The starting design was a nanobody (VHH) that sat against the acidic helices and neighbouring loop of a bacterial DUF2281 domain-containing protein. Every structure and binding effect described here was computed, and none was measured.

Target: MLPTFNADKNLETALLKLLERYSLEDIVETLYGYTDLQAELAKILQQDQAAANWDRQADALNIACEMLHEIYDDELDYLID

Starting nanobody: ELQLVESGGGLVQAGGSLTVSCAASGDIFNLLIMGWSRQAPGKERELVAEITRRGSTRYADTVKGRFTISRDNAKNTLYLQMNSLKPEDTAMYYCAARLPGGRRPENYHWGQGTQVTVSG

Backbone model:
């Protein structure tokens, strides 16, 4: 029996749907926020190994956010009240 | 709940330097992307700089190389060091906070502002 194609197809389909509606920069910043929150929660629960793993992932995603800002011909978006 | 209070504004001569600060009350500071915006009379508010909890920064082109954003997560305090100030930097400077992924105006929380005036 072939491995289920659905696990890989489901993830790919979900990601493509997000990219239709959100910029790559917004998606990566959201992943940064998720991992950063998980690191804080693991620290509160005194789960040292989990906290360290989440910290490393958040650090990597924080760098990715910065690099994406540098790659785009970006001025910071103006806020209009 | 979350309150942002700016300080350190004032009158400074062109070419001078000034640091403004923002003290946050509340217990979610470390979850927030912090930043500074400014609004000059008759102009739209513009975002000047942002910084993540982990130190990744973003600047408006008009301030790159002159302004430095930083944060002290232990003290729940945000800073903006402004160097080589120009009369065009004259504005009310607002502390800004948002969660990651939410750069739209409705997702920001703002302080009351601190006035920076650069005389030529």
């Amino acid at each position: 029996m072939l491995p289920t194609f659905n696990a890989d197809k489901n993830l790919e389909t979900a990601l493509l749907k997000l990219l239709e509606r959100y910029s790559l920069e917004d998606i990566v910043e959201t992943l940064y926020g998720y991992t950063d929150l998980q690191a804080e929660l693991a620290k509160i629960l005194q789960q040292d190994q989990a906290a360290a793993n989440w910290d490393r992932q958040a650090d990597a995603l924080n760098i990715a956010c910065e690099m994406l800002h540098e790659i785009y011909d970006d001025e910071l978006d103006y806020l209009i009240d | 709940e979350l309150q942002l209070v700016e300080s350190g504004g004032g009158l400074v001569q062109a070419g001078g330097s000034l640091t403004v600060s923002c003290a946050a009350s509340g217990d979610i500071f470390n979850l927030l992307i912090m930043g500074w915006s400014r609004q000059a009379p008759g102009k739209e508010r513009e975002l000047v700089a942002e910084i993540t909890r982990r130190g990744s920064t973003r600047y408006a082109d008009t301030v790159k190389g002159r302004f430095t954003i930083s944060r002290d997560n232990a003290k729940n305090t945000l800073y903006l060091q402004m160097n080589s100030l120009k009369p065009e930097d004259t504005a009310m400077y607002y502390c800004a906070a948002r969660l990651p992924g939410g750069r739209r105006p409705e997702n920001y929380h703002w302080g009351q502002g601190t006035q920076v005036t650069v005389s030529g």

In sequential numbering, R53 and R54 of CDR2 faced a patch of target carboxylates around D36, while R58 reached the target's E25, H69 and L76. In CDR3, R98, P100 and G101 converged on the target's E29. Framework residues L47 and W110 rested on the target loop at L76 and L79, respectively. Each round altered the nanobody's best version so far, called the reference.

Round 1 changed I to L at position 28 in CDR1 and L to R at position 99 in CDR3. Neither original residue had a persistent contact. Predicted affinity increased, and the variant became the reference. R99 only grazed the target's E29 and L28 found no partner, although the nanobody's L31 and R103 now lay against the target's D36 and E25. Added positive charge near an acidic surface may have helped, but the substitutions were not tested separately.

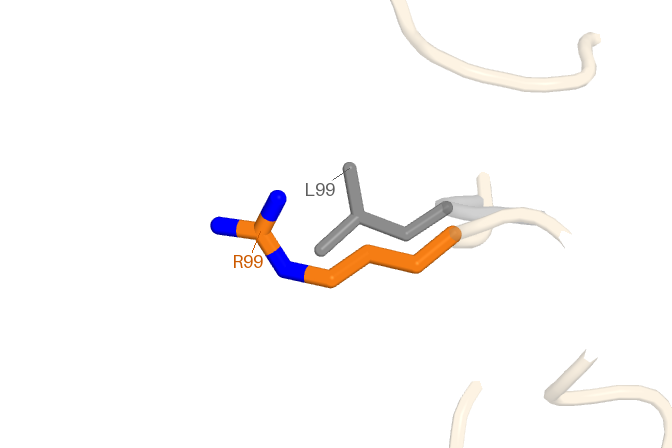
L to R at position 99, with the old side chain gray and the new one orange; target residues, blue in other close-ups, are too distant to appear. Throughout, dashed lines are the polar contacts of just the one model drawn; the text follows the consensus of the predictions, so the two can differ.

Round 2 changed T to N at position 52 in CDR2 and P to S at position 105 in CDR3. T52 had leaned on the target's Y32 and hydrogen-bonded to N62, while P105 had no stable partner in this reference. Predicted binding improved, and both were kept. N52 preserved the threonine's contacts, and S105 formed a main-chain hydrogen bond with the target's I80, plausibly because serine has the backbone NH that proline lacks. The nanobody's S56 also gained hydrogen bonds to the target's N62 and E66, while R103 lost its packing against E25 and a salt bridge to D26.

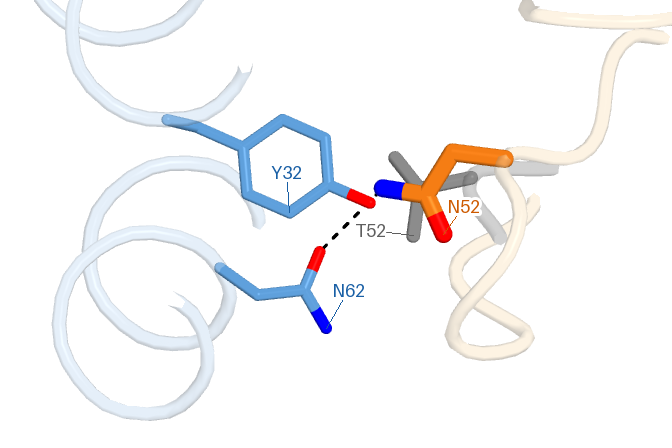
T to N at position 52, beside target Y32 and N62.

Round 3 combined R to K at position 53, R to H at position 54 and G to Y at position 102. Both arginines had paired with the target's D36, R54 also with D55 and D59, and the G102 backbone had bonded to E29. The variant came out behind in the prediction. K53 retained its salt bridge, but H54 made none, touching only Y32 and N62, and Y102 merely brushed E29. Losing arginine's charge and reach among the aspartates was the likeliest cost.

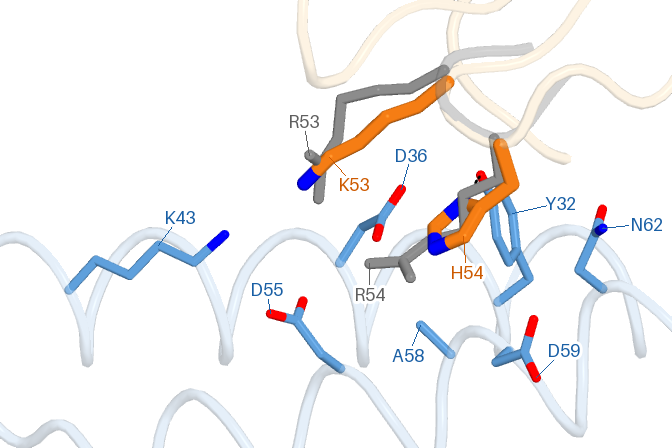
R to K at position 53 and R to H at position 54, with target Y32, D36, K43, D55 and D59.

Round 4 introduced N to W at position 52, P to Q at position 100 and G to R at position 101. On the target, N52 had contacted Y32 and N62, P100 had covered E29, Y32 and G33, and the G101 backbone had bonded to E29. Predicted affinity decreased sharply, and the complex could not be modelled reliably. Three larger side chains so close to the helices may have crowded the interface.

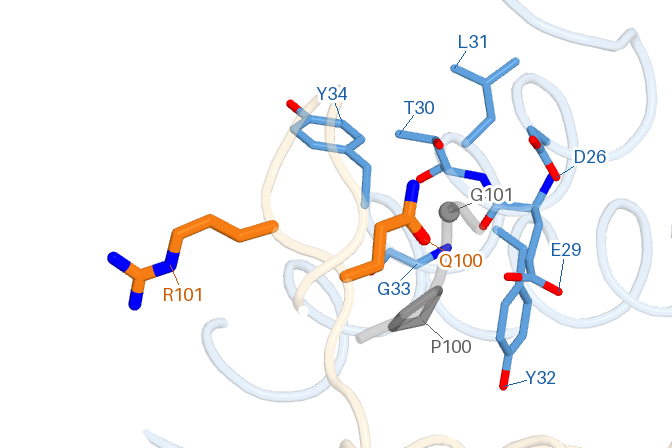
P to Q at position 100 and G to R at position 101, overlaid on the reference pose near target E29, Y32 and G33.

In round 5 the substitutions were E to M at position 50, R to Y at position 58 and G to K at position 102. E50 and R58 in CDR2 had both touched the target's L76, R58 also H69, and G102 had its backbone bond to E29. Predicted binding was greatly reduced. With no trustworthy pose to inspect, disturbed packing around L76 remained only one possible cause.

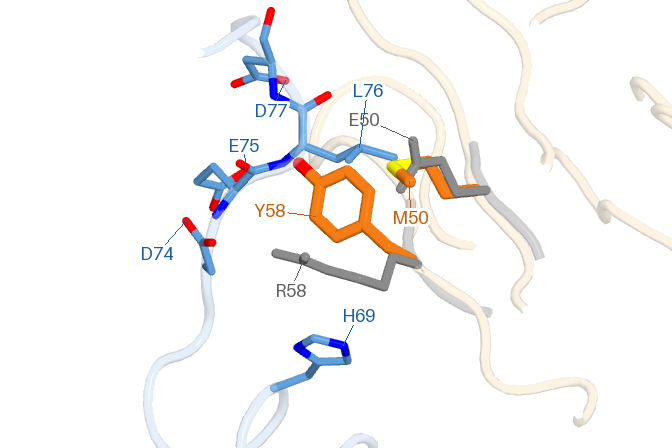
E to M at position 50 and R to Y at position 58, placed on the reference pose by target H69 and L76.

Round 6 paired R to N at position 54 with S to K at position 105. R54 had engaged the target's aspartate cluster, and S105 the backbone of I80. The pair was predicted to weaken binding severely and left the nanobody's placement uncertain. A short, neutral asparagine could not replace the salt bridges, consistent with round 3, though the lysine may have contributed.

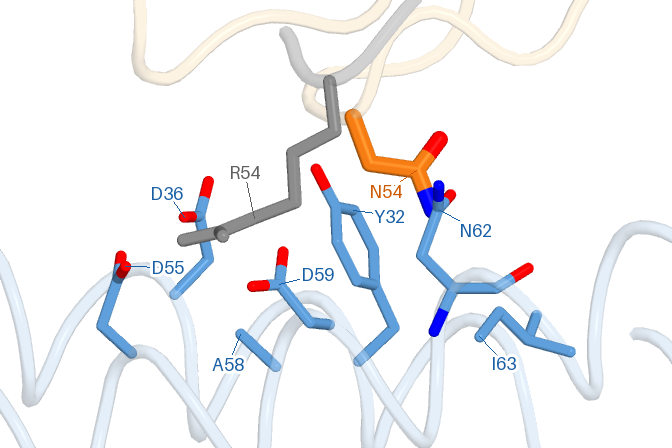
R to N at position 54, superimposed on the reference pose among target D36, D55 and D59.

Round 7 tried S to G at position 56, G to L at position 101 and R to D at position 104. S56 had hydrogen-bonded to the target's N62 and E66, G101 to E29, and R104 had skimmed Y22 and I80. The design fell far behind in the prediction, without a dependable pose. Removing the hydroxyl, restricting a glycine backbone and bringing negative charge to an acidic target were all plausible liabilities.

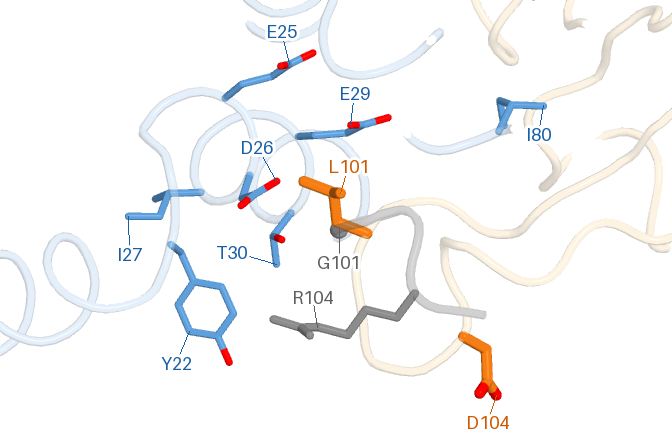
G to L at position 101 and R to D at position 104, with target Y22, D26, E29 and I80.

Round 8 made three substitutions: R to G at position 53, G to Q at position 55 and G to Y at position 102. R53 had paired with the target's D36 while lying near the like-charged K43, G55 had no regular partner, and G102 had bonded to E29. Together they were expected to enhance affinity, and this became the reference. The new residues did little directly: G53 grazed the target's Y32, Y102 grazed D26, and Q55 stayed free. Elsewhere, the nanobody's N30 and S105 gained hydrogen bonds to the target's E40 and D81. Relief of the repulsion with K43, or a resettling of the loops, may have outweighed the lost contacts.

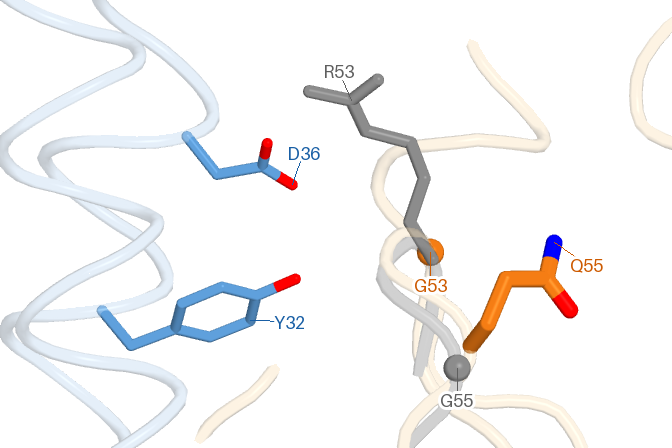
R to G at position 53 and G to Q at position 55, near target Y32 and D36.

Round 9 changed R to H at position 98 and R to Q at position 104, both in CDR3. R98 had formed a salt bridge with the target's E29, whereas R104 had only fleeting contact with I80 and D81. Predicted affinity dropped steeply, and no convincing complex emerged. The E29 salt bridge was the more obvious loss, but overall charge may also have mattered, since round 7 had likewise removed R104.

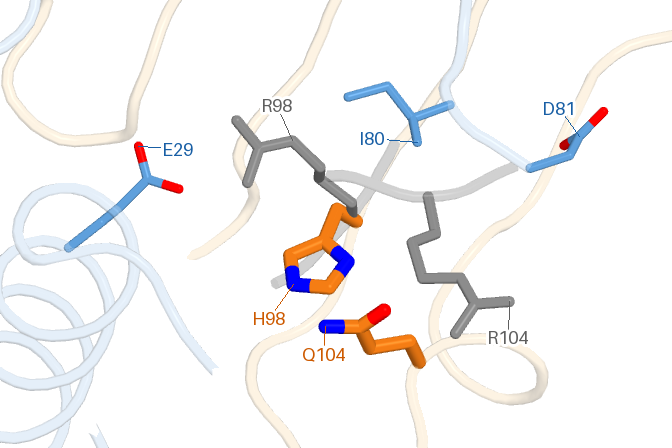
R to H at position 98 and R to Q at position 104, overlaid on the reference pose with target E29, I80 and D81.

Round 10 brought S to T at position 56, R to K at position 58 and G to F at position 101. S56 had bonded to the target's N62 and E66, and G101 to E29. R58 had paired with E25, hydrogen-bonded to H69 and lain against L76. Predicted binding was much reduced, and the pose was unresolved. Phenylalanine may not have fitted at 101, as suspected for arginine and leucine, although even the two conservative substitutions could have upset hydrogen-bond geometry.

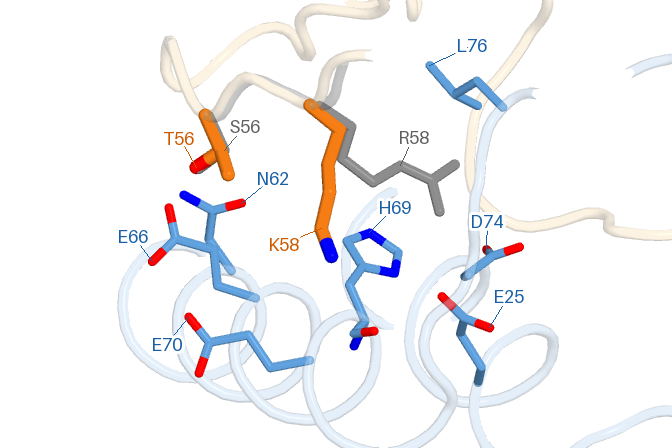
S to T at position 56 and R to K at position 58, set on the reference pose near target E25, N62, E66 and H69.

Round 11 combined P to W at position 100 with S to R at position 105. P100 had sat on the target's E29, Y32 and G33, while S105 had touched L79 and bonded to D81. These substitutions were expected to reduce affinity. W100 spread over E29, T30, G33 and L37 but left Y32, and R105 made only glancing contacts with the target loop. Small residues seemed to fit these sites more closely.

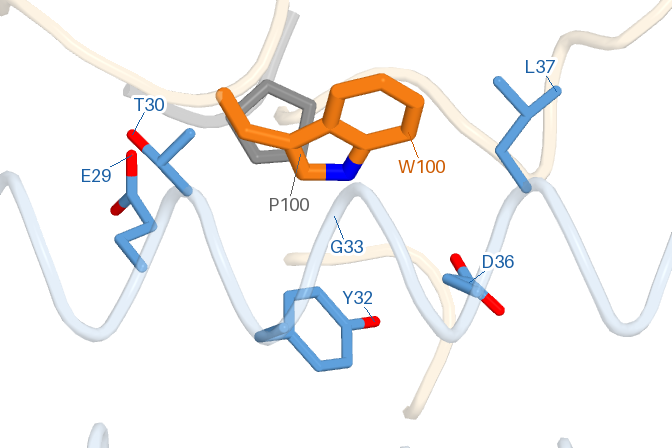
P to W at position 100, against target E29, T30, Y32, G33 and L37.

Round 12 changed N to Y at position 30 in CDR1 and G to D at position 53. N30 had hydrogen-bonded to the target's E40, and G53 had scarcely reached Y32. A large decrease in predicted affinity followed, with no reliable binding geometry. Aspartate near the target's D36 and E40 would probably be repelled, and tyrosine may have been too long to reproduce the asparagine's bond.

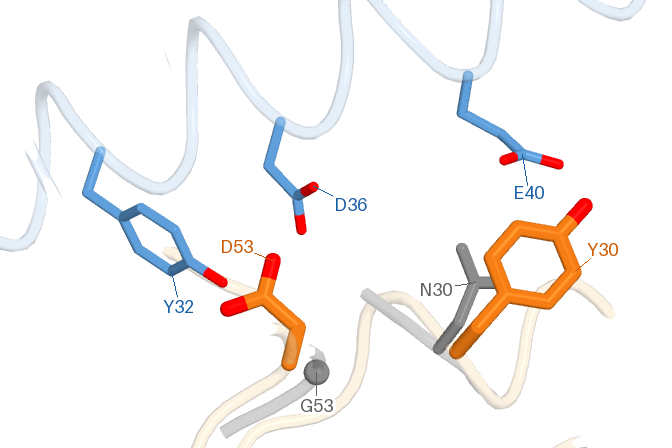
N to Y at position 30 and G to D at position 53, mapped onto the reference pose by target Y32, D36 and E40.

Round 13 tested P to K at position 100 and S to Y at position 105. The proline had rested on the target helix around G33, and the serine on L79 and D81. The variant came out behind in the prediction. Yet K100 kept the proline's partners and added a salt bridge to the target's D36, Y105 lay on I80, and R103 gained bonds to S23, E25 and D26. Against that, position 105 lost its D81 bond and R58 its salt bridge to E25. The contacts alone did not explain the result.

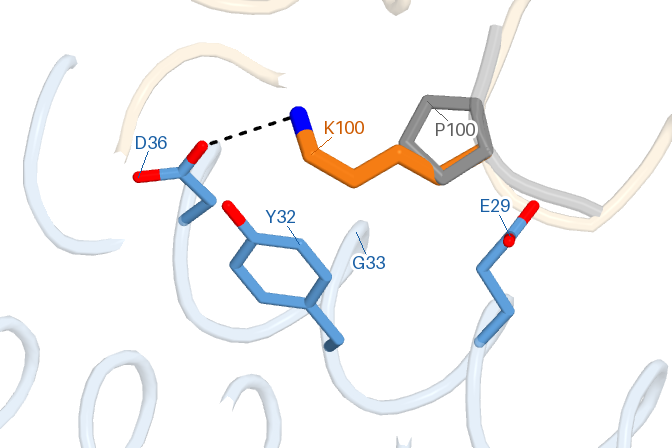
P to K at position 100, with target E29, Y32, G33 and D36.

Round 14 introduced G to L at position 53, R to I at position 58 and P to I at position 100. On the target, G53 had brushed Y32, R58 had spanned E25, H69 and L76, and P100 had covered E29, Y32 and G33. The set was predicted to weaken binding greatly, and no placement was credible. Isoleucine could supply neither of R58's polar interactions, a likely part of the cost.

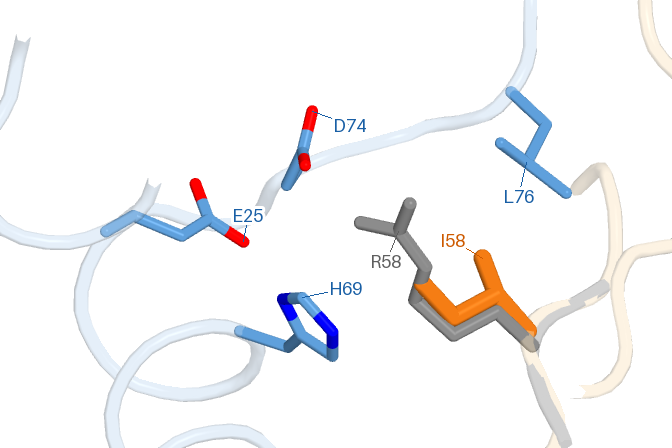
R to I at position 58, overlaid on the reference pose among target E25, H69, D74 and L76.

Round 15 altered CDR2 with E to Y at position 50, R to S at position 54 and S to R at position 56. E50 had touched the target's L76, R54 the aspartate cluster, and S56 both N62 and E66. Predicted binding was sharply reduced, leaving the pose in doubt. An arginine two positions along apparently did not compensate for the one removed, at least alongside Y50.

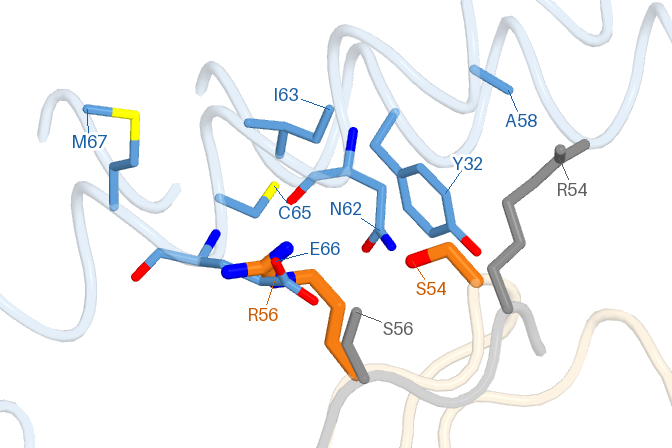
R to S at position 54 and S to R at position 56, placed on the reference pose near target Y32, A58, N62 and E66.

Round 16 paired R to H at position 54 with R to Y at position 103. R54 had lain on the target's Y32 and A58 and formed salt bridges with D36, D55 and D59, while R103 had loosely approached D26 and the target loop. Predicted affinity decreased. H54 kept the packing and hydrogen-bonded to Y32, D36 and D59, and Y103 engaged D26 and E29, but R58 lost its salt bridge to E25. As in round 3, histidine's hydrogen bonds seemed a poor exchange for arginine's ion pairs.

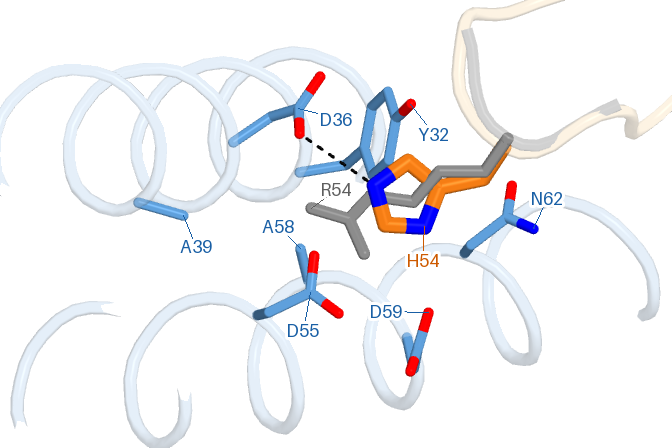
R to H at position 54, surrounded by target Y32, D36, D55, A58 and D59.

The best design was therefore the one from round 8, with a confidently modelled interface and predicted binding far better than at the start. It carried L28, N52, G53, Q55, R99, Y102 and S105, accumulated over rounds 1, 2 and 8.

Final nanobody: ELQLVESGGGLVQAGGSLTVSCAASGDLFNLLIMGWSRQAPGKERELVAEINGRQSTRYADTVKGRFTISRDNAKNTLYLQMNSLKPEDTAMYYCAARRPGYRRSENYHWGQGTQVTVSG

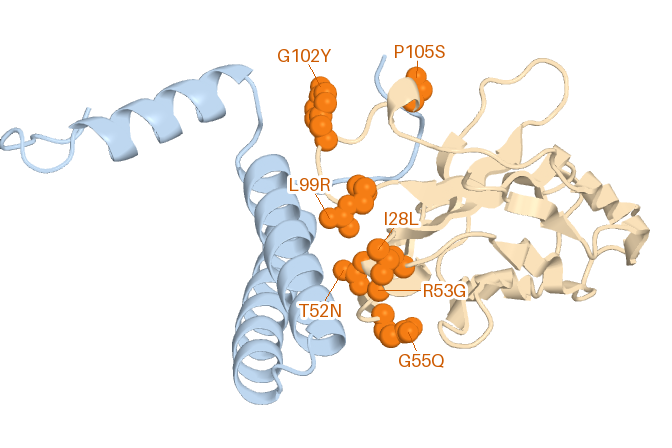
The final complex, with the target pale blue, the nanobody pale orange and side chains that differ from the start as orange spheres.

Against this target, the predictions favored well-placed arginines: R54 for the target's D36, D55 and D59, R58 for E25 and H69, and R98 for E29. Around them they favored small polar side chains, with N30 bonding to the target's E40, N52 to N62, S56 to N62 and E66, and S105 to D81. Compact P100 and G101 suited the helix around the target's E29 and G33. Hydrophobic packing completed the interface, with the nanobody's L28 and L31 against that helix near E40, and L47, A60, Y108 and W110 over the target's L76 and L79.

The predictions disfavored variants that replaced those three arginines, put larger side chains at 100, 101 or 105, or added aspartate near the acidic surface. Positive charge was not favored everywhere, since the best design had glycine at 53, where arginine had sat close to the target's K43. Because every round changed several residues, each of these preferences remained an inference from combinations.